Side-chain swaps in a minibinder against a redoxin domain-containing protein

The target was a redoxin domain-containing protein from unclassified Methanomassiliicoccales.

Target sequence: MAEKVYGLNVGDKAPDFELPKEDNEPVRLSSFIGKRPVILAFYPSDFGMMCTVEIKGLKEYYPQLKDICTLLPISTNTTYSHGNWIIALDLPFSLLSDRDGKVSRMYDVMPDPNDIAYGYLEGGRSYRCVFILDLKGVIRYKWAPEDPSLEPDYDELVRVCTELMKER

Starting binder: GDFDEDEFDNTLLKILLIIAKFIEGLFDSADFEDNKDDIKEAVDNQLEEIEEILSSDGYTEKQKEQVKKIKSAFLKAKNKHFN

In silico complex, binder last:
Amino acid sequence: MAEKVYGLNVGDKAPDFELPKEDNEPVRLSSFIGKRPVILAFYPSDFGMMCTVEIKGLKEYYPQLKDICTLLPISTNTTYSHGNWIIALDLPFSLLSDRDGKVSRMYDVMPDPNDIAYGYLEGGRSYRCVFILDLKGVIRYKWAPEDPSLEPDYDELVRVCTELMKER
Amino acid sequence: GDFDEDEFDNTLLKILLIIAKFIEGLFDSADFEDNKDDIKEAVDNQLEEIEEILSSDGYTEKQKEQVKKIKSAFLKAKNKHFN
């Protein structure tokens, strides 16, 4: 399957950012660099059908992930929306709010505003994309499907994080 | 309207129904008026996703009829709460 042309690439240094989680407390990416691999999971929208399939998959695998990586799902929804989605799905992890779409654009995962994929959110709707960062903050894994109905390979996410954790 | 999950024969359509019921519940929440714009964005995004399903070749006519019922419920709720 050919990769659609969006998103930063394997080998790129992940831009730093600070985003609020659902309780409005700030989360800074660089505070995790050097400690564990980081999964950045950009998704289009809370309550989206395929977004819900993906987030439930991440929830299912979280017992395997929680001790070997930091998982940071990101969308442009508000912290209010994230809080409600966490309650609705009983999520064991936080969701980060990129309300103005700035981080999604820094990671090159935001559609052109004139594209119908951009949607109705003020900051846009990102493409679905998963990055895994190593302990130096370098992208070592990228999943960016051309087909938006696909899910990432969760066993592969666990395997990659496990291998990168050994590089401590 | 109300939907019986057993009427849906596709996992994705069942998830769509669950999401629809949850978003519909947000309209009655104590926080609704303070968060009205955010809830409207969620509704509008769901309506767009529904239109993508209805326009695709990946679903049967029976499945699309189930989705149309969900669409009608979202539109009724949107019109009631957002004019």
């Amino acid at each position: 399957m050919a990769e659609k042309v969006y998103g930063l690439n394997v080998g790129d240094k992940a831009p730093d950012f600070e985003l609020p989680k659902e309780d409005n407390e700030p989360v800074r990416l660089s505070s995790f660099i050097g400690k564990r691999p980081v999964i950045l999971a950009f998704y289009p929208s809370d309550f989206g059908m395929m977004c819900t399939v993906e987030i439930k998959g991440l929830k299912e695998y979280y017992p395997q992930l929680k001790d070997i990586c930091t998982l940071l799902p990101i969308s442009t929804n508000t912290t209010y929306s994230h809080g409600n989605w966490i309650i609705a799905l009983d999520l064991p992890f936080s969701l980060l709010s990129d309300r103005d779409g700035k981080v999604s654009r820094m990671y090159d995962v935001m559609p052109d505003p004139n594209d119908i994929a951009y949607g109705y959110l003020e900051g846009g709707r990102s493409y679905r994309c998963v990055f895994i960062l190593d302990l130096k903050g370098v992208i070592r894994y990228k999943w960016a499907p051309e087909d938006p109905s696909l899910e990432p390979d969760y066993d592969e996410l666990v395997r990659v994080c496990t291998e990168l954790m050994k590089e401590r | 309207g109300d939907f019986d999950e057993d009427e849906f024969d596709n996992t994705l359509l069942k998830i769509l129904l669950i999401i629809a019921k949850f978003i519909e519940g947000l309209f009655d929440s104590a926080d609704f008026e303070d968060n009205k714009d955010d809830i409207k964005e969620a509704v509008d995004n769901q309506l767009e996703e529904i239109e993508e399903i209805l326009s695709s070749d990946g679903y049967t006519e029976k499945q699309k009829e189930q989705v149309k019922k969900i669409k009608s419920a979202f539109l009724k709720a949107k019109n009631k709460h957002f004019n």

All structures and effects on binding described here were computed, not measured, and reflect a model's judgment of each interface.

Variant 1 applied I15L+L26Q to the starting binder. In its first helix, Ile15 lay against the target's Met49 and Thr52, and Leu26 against the target's Asn84. The pair was disfavored by the calculation, and the binder could not be placed reliably. Altered packing at either site may have been responsible.

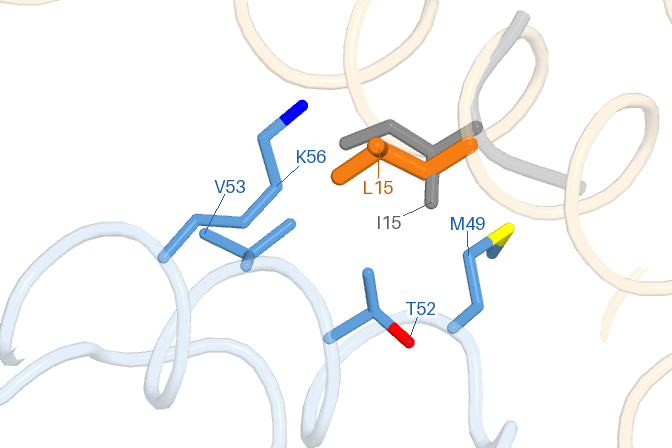
I15L overlaid on the earlier design's pose near Met49 and Thr52, with the old side chain gray, the new one orange and target residues blue. The close-ups each come from a single predicted structure, whose polar contacts are dashed; the text follows the consensus of the predictions, so the two can differ.

Variant 2 made the swap D38H in the second helix, where Asp38 touched and hydrogen-bonded to the target's Thr78. It was predicted to bind more weakly than the starting design, with no dependable docking arrangement. A bulkier, largely neutral imidazole probably could not stand in for the short carboxylate.

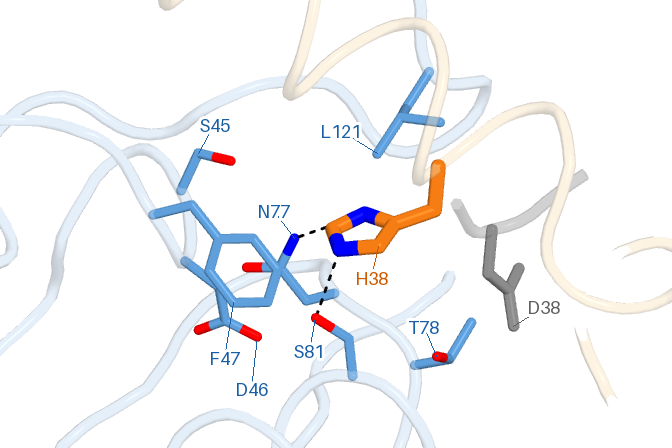
D38H with the target's Asn77, Thr78 and Ser81.

Variant 3 introduced L13Q at a first-helix leucine that had no lasting contact with the target. It underperformed in silico, and its position on the target became uncertain. Contacts do not explain this, although the leucine may have supported the binder's own fold.

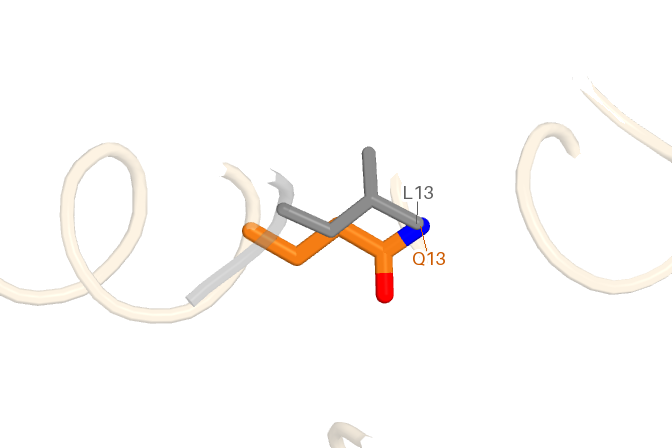
L13Q, with no target residue near enough to show.

Variant 4 combined F22Y+A42L+E49G+Q63D. The binder's Phe22 rested on the target's Phe47, Asn84 and Ala88, while Ala42 only grazed Phe47. Binder Glu49 lay against target Gly48 and Met49, hydrogen-bonding to the Met49 backbone, and Gln63 in the third helix made no steady contact. This variant was predicted to bind more tightly and became the running best. Tyr22 kept the ring's packing and added hydrogen bonds to Asn84, including its backbone, while Leu42 settled against Phe47. Neither Gly49 nor Asp63 engaged the target, but binder Glu48 gained contact with target Tyr120. The added hydroxyl and fuller cover of Phe47 are plausible reasons for the gain, though no swap was tested alone.

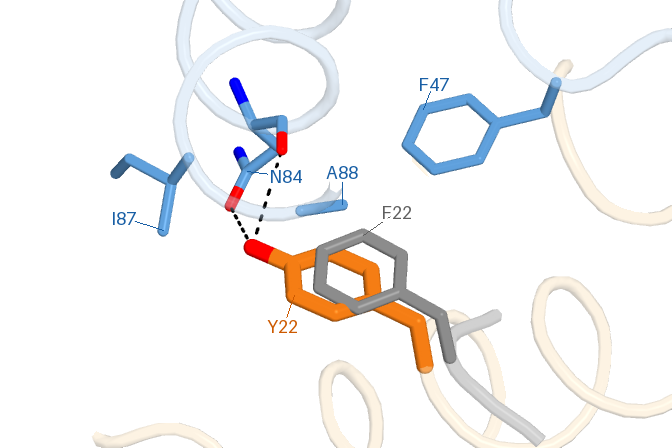
F22Y with the target's Phe47, Asn84, Ile87 and Ala88.

Variant 5 carried N45L, replacing a second-helix asparagine that hydrogen-bonded to the target's Ser45. Predicted binding was essentially unchanged, and the swap was not kept. Leu45 gave up the hydrogen bond and leaned on the target's Tyr120, apparently an even trade of polar for nonpolar contact.

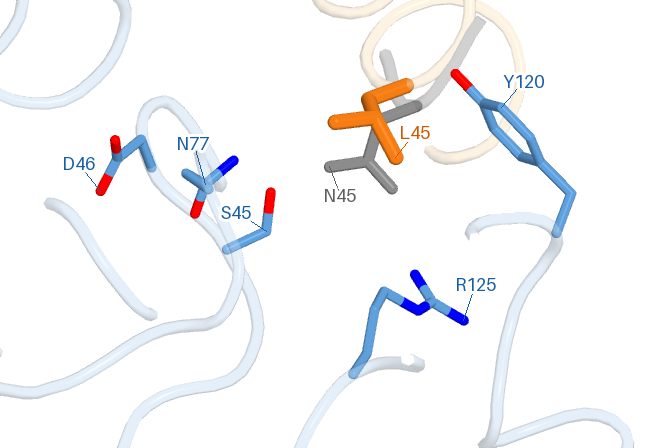
N45L with the target's Ser45, Tyr120 and Arg125.

Variant 6 joined I15L+Q46G. In the running best, Ile15 touched the target's Thr52, and Gln46 lay against the target's Phe47 and hydrogen-bonded to its backbone. The calculation disfavored the pair. Leu15 reached both Thr52 and Lys56, but Gly46 scarcely met Phe47. Elsewhere, binder Leu12 lost target Met50, and binder Tyr22 lost its bond to the Asn84 backbone. Glycine may have loosened the second helix, but I15L, also present in variant 1, could share the blame.

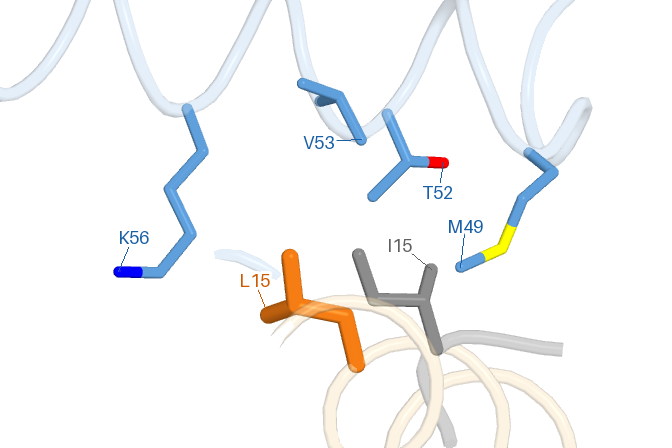
I15L with the target's Met49, Thr52, Val53 and Lys56.

Variant 7 tested L26S alone, at a leucine that now only brushed the target's Tyr80 and Asn84. It was predicted to bind far more weakly, and no trustworthy complex emerged. Such light contacts hardly account for so large a loss. Leu26 may also have braced the binder's helices, a job poorly suited to small, polar serine.

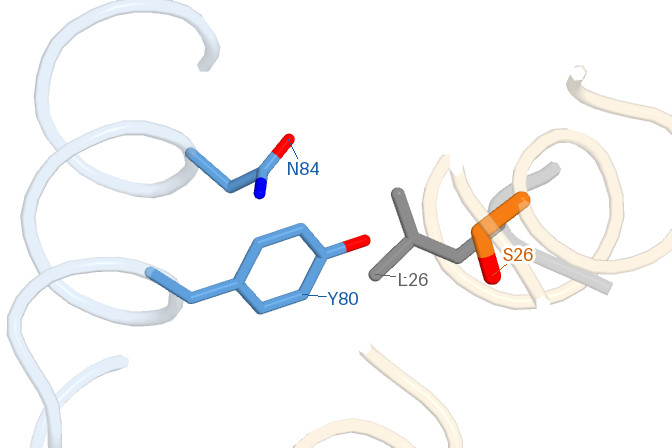
L26S overlaid on the earlier design's pose, beside the target's Tyr80 and Asn84.

Variant 8 made the swap N45D at the asparagine hydrogen-bonded to the target's Ser45. It outperformed the running best in silico and took its place. Asp45 preserved that bond, touched the target's Leu121 and formed a salt bridge with its Arg125. Aspartate is nearly the same shape as asparagine, so it probably added a complementary charge without sacrificing an existing interaction, as leucine had done.

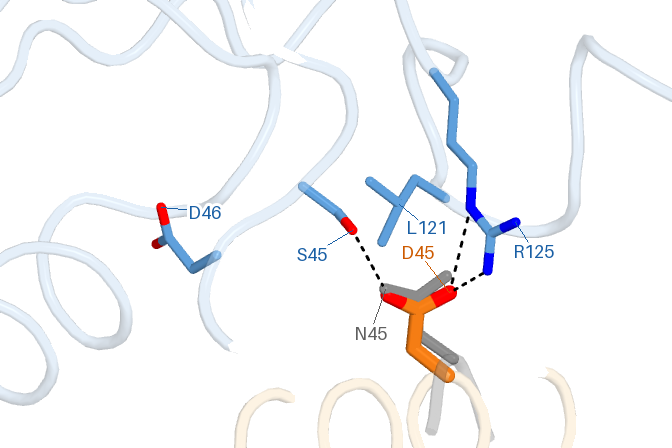
N45D with the target's Ser45, Leu121 and Arg125.

Variant 9 introduced I19S in the first helix, where Ile19 pressed against the target's Phe47. The swap was favored by the calculation and carried forward. Ser19 still touched Phe47 and also hydrogen-bonded to its backbone. Binder Leu26 regained firm contact with target Asn84, while binder Gln46 lost both its packing and its hydrogen bond to Phe47. The small hydroxyl side chain seems to have taken over as the backbone's partner, perhaps allowing the first helix to sit more snugly.

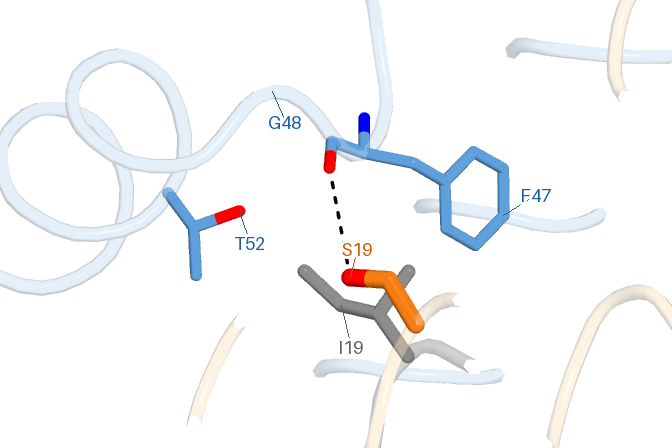
I19S with the target's Phe47, Gly48 and Thr52.

Variant 10 paired N35H+G49E in the second helix. Asn35 lay against the target's Tyr80, and Gly49 had only a glancing contact with the target's Arg125. Tighter binding was predicted, making this the running best. His35 stayed on Tyr80, and the restored Glu49 again packed against target Met49 and hydrogen-bonded to its backbone. Ring-to-ring contact, the recovered bond or a steadier helix could each have helped. The result hints that variant 4 had gained despite its glycine.

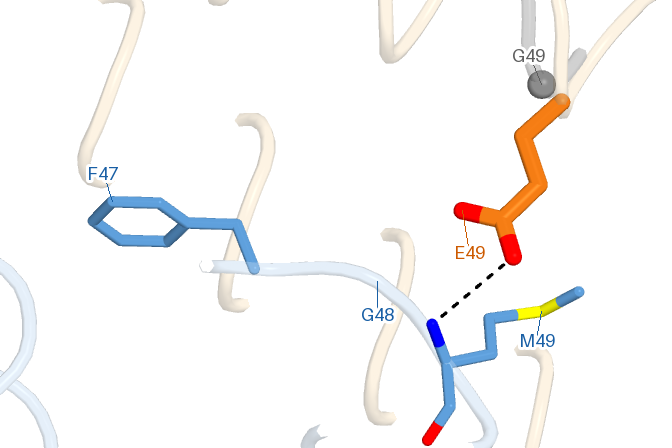
G49E with the target's Phe47, Gly48 and Met49.

Variant 11 carried D44I, at a second-helix aspartate that no longer held any steady contact with the target. It performed about as well in silico as the running best and was set aside. Ile44 reached the target's Tyr120, but as with Leu45, extra nonpolar contact with this ring brought no evident benefit.

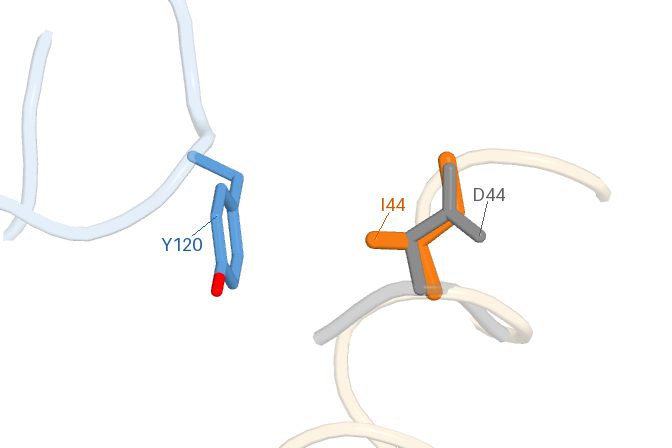
D44I beside the target's Tyr120.

Variant 12 made the swap K14R at a first-helix lysine with no regular partner on the target. The calculation showed no clear preference, so lysine stayed. Arg14 kept the positive charge and likewise found no partner. Binder Glu48 came close to the like-charged target Glu122, without an apparent net cost.

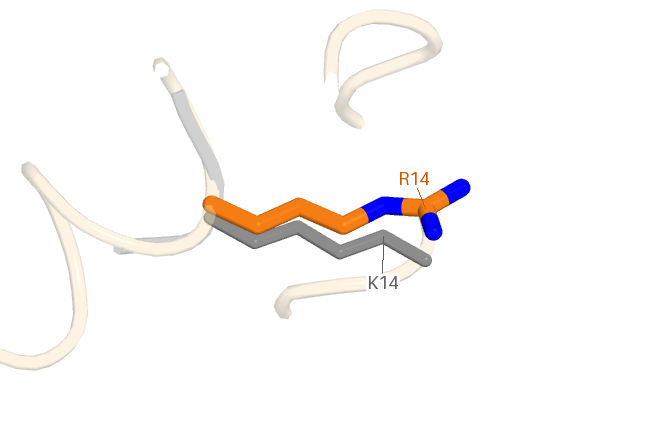
K14R, with no target residue within drawing range.

Variant 13 combined G58K+E65K, at a loop glycine and a third-helix glutamate, neither of which engaged the target. Predicted binding stayed about level, and neither swap was retained. Both lysines remained clear of the interface, which probably explains why the shift toward positive charge mattered little.

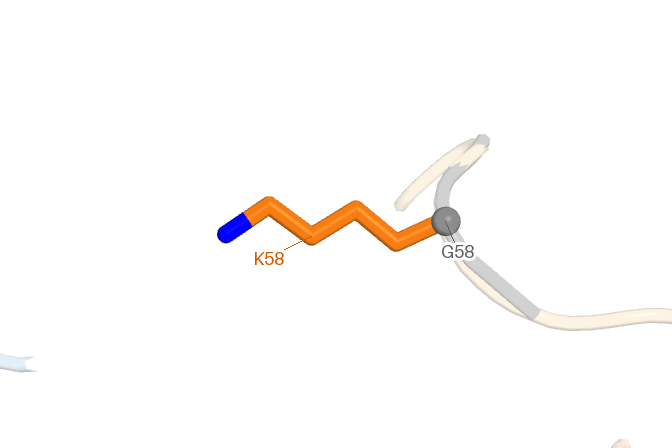
G58K, with no target residue close by.

Variant 14 brought together L13D+L26F+E41A+Y59V. The binder's Leu13 and loop residue Tyr59 grazed the target's Met49, and Leu26 rested on its Asn84. Binder Glu41 touched target Leu121 and formed a salt bridge with Arg99. This variant underperformed badly in silico, leaving no reliable picture of the complex. Alanine could not preserve the salt bridge, and positions 13 and 26 had already proved sensitive, but the loss cannot be assigned to any one swap.

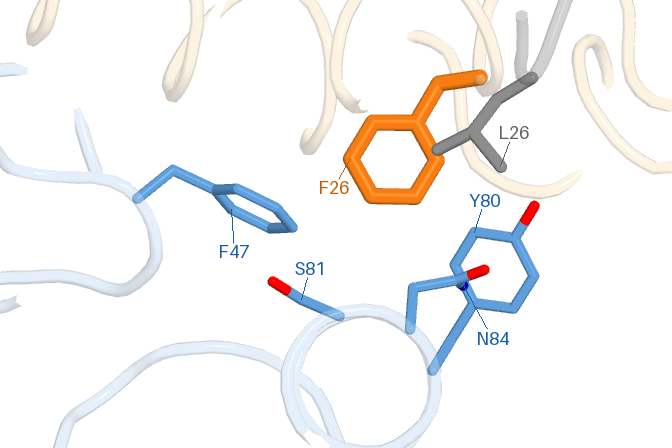
L26F with the target's Phe47, Tyr80, Ser81 and Asn84.

Variant 15 took G58K by itself, at the loop glycine that lay off the interface. It was neither favored nor disfavored by the calculation and was not adopted. Lys58 again made no lasting contact, suggesting that the two swaps in variant 13 had not masked opposing effects.

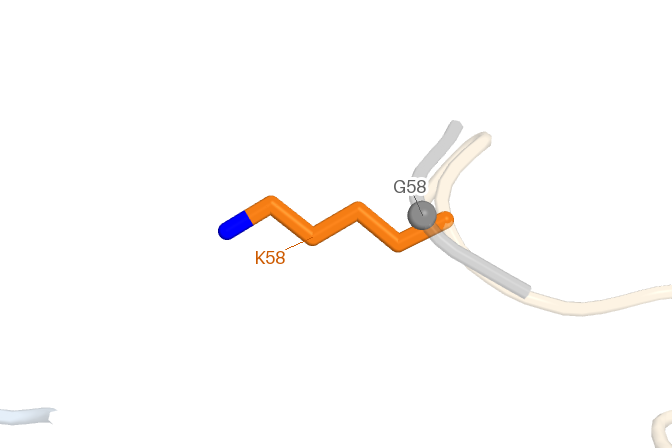
G58K as a single swap, with no target residue near enough to draw.

Variant 16 combined L13Y+H35Q+D44S+E48D. Leu13 lightly touched the target's Met49, His35 and Glu48 lay against its Tyr80 and Tyr120 respectively, and Asp44 had no steady partner. The set was predicted to bind more weakly than the running best. Tyr13 and Ser44 did not engage the target, Gln35 remained on Tyr80, and Asp48 kept Tyr120 while adding a salt bridge to Arg125. Binder Ile15 also picked up target Met49. These contacts do not explain the decline, which may reflect the loss of the histidine ring or of Leu13.

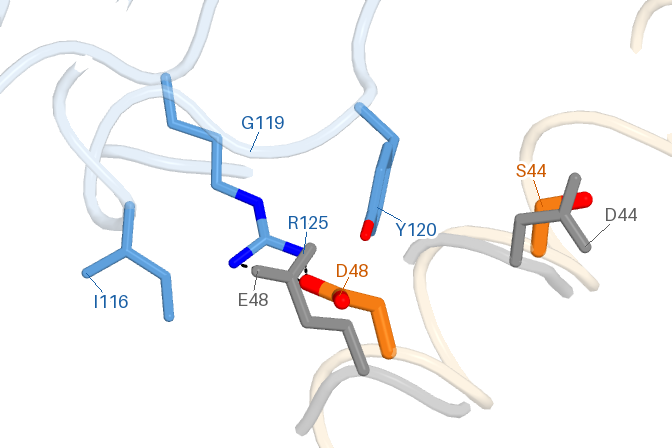
E48D and D44S with the target's Tyr120 and Arg125.

Variant 17 made the swap L13I at the leucine skimming the target's Met49. Its predicted binding matched that of the running best fairly closely, and leucine was kept. Ile13 had no steady target contact. Since isoleucine was tolerated and glutamine was not, this position probably needed an aliphatic side chain for the binder's own packing.

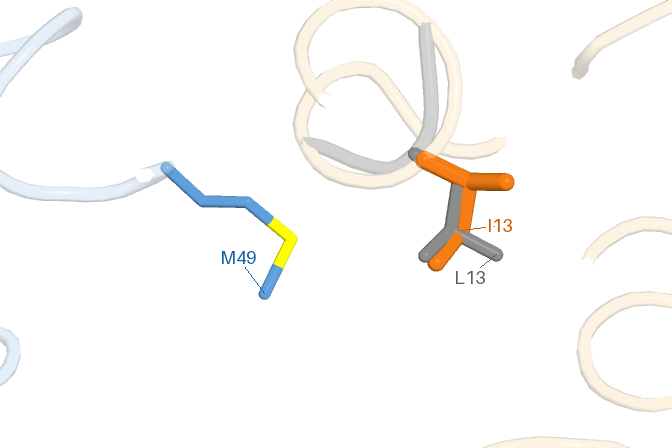
L13I near the target's Met49.

The best design overall was variant 10, which differed from the start by I19S+F22Y+N35H+A42L+N45D+Q63D. It was predicted to bind far more tightly than the starting binder, with a confidently modelled interface.

Final binder: GDFDEDEFDNTLLKILLISAKYIEGLFDSADFEDHKDDIKELVDDQLEEIEEILSSDGYTEKDKEQVKKIKSAFLKAKNKHFN

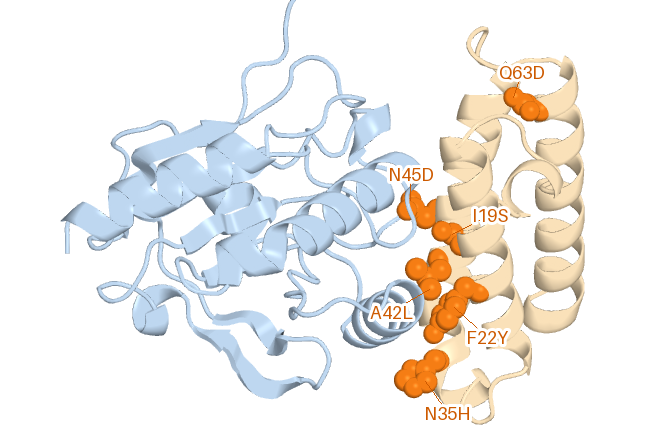
The final complex, with the target pale blue, the binder pale orange and the side chains that differ from the start as orange spheres.

For this target, the predictions favor nonpolar cover of Phe47 and Met49, combined with well-placed hydrogen bonds. Around Phe47, the preferred binder had Tyr22, Ile23 and Leu42, with a small serine at 19 to meet the backbone and the Tyr22 hydroxyl reaching target Asn84. Binder Leu12, Leu16 and Ile53 covered Met49, Glu49 bonded to its backbone, and Ile15 rested on neighboring Thr52. The target's Tyr80 was met by binder His35, Asp38 and Ile39. Carboxylates at binder positions 41 and 45 suited the target's Arg99 and Arg125. Of the retained swaps, only I19S and N45D showed their value in isolation.

The predictions argue against histidine at binder position 38, polar residues at 13 and replacing Leu26, most clearly with serine. Leucine at 15 and glycine at 46 are suspect, though they appeared only in combinations. Extra nonpolar contact with the target's Tyr120, and basic residues placed away from the interface, offered no computed advantage.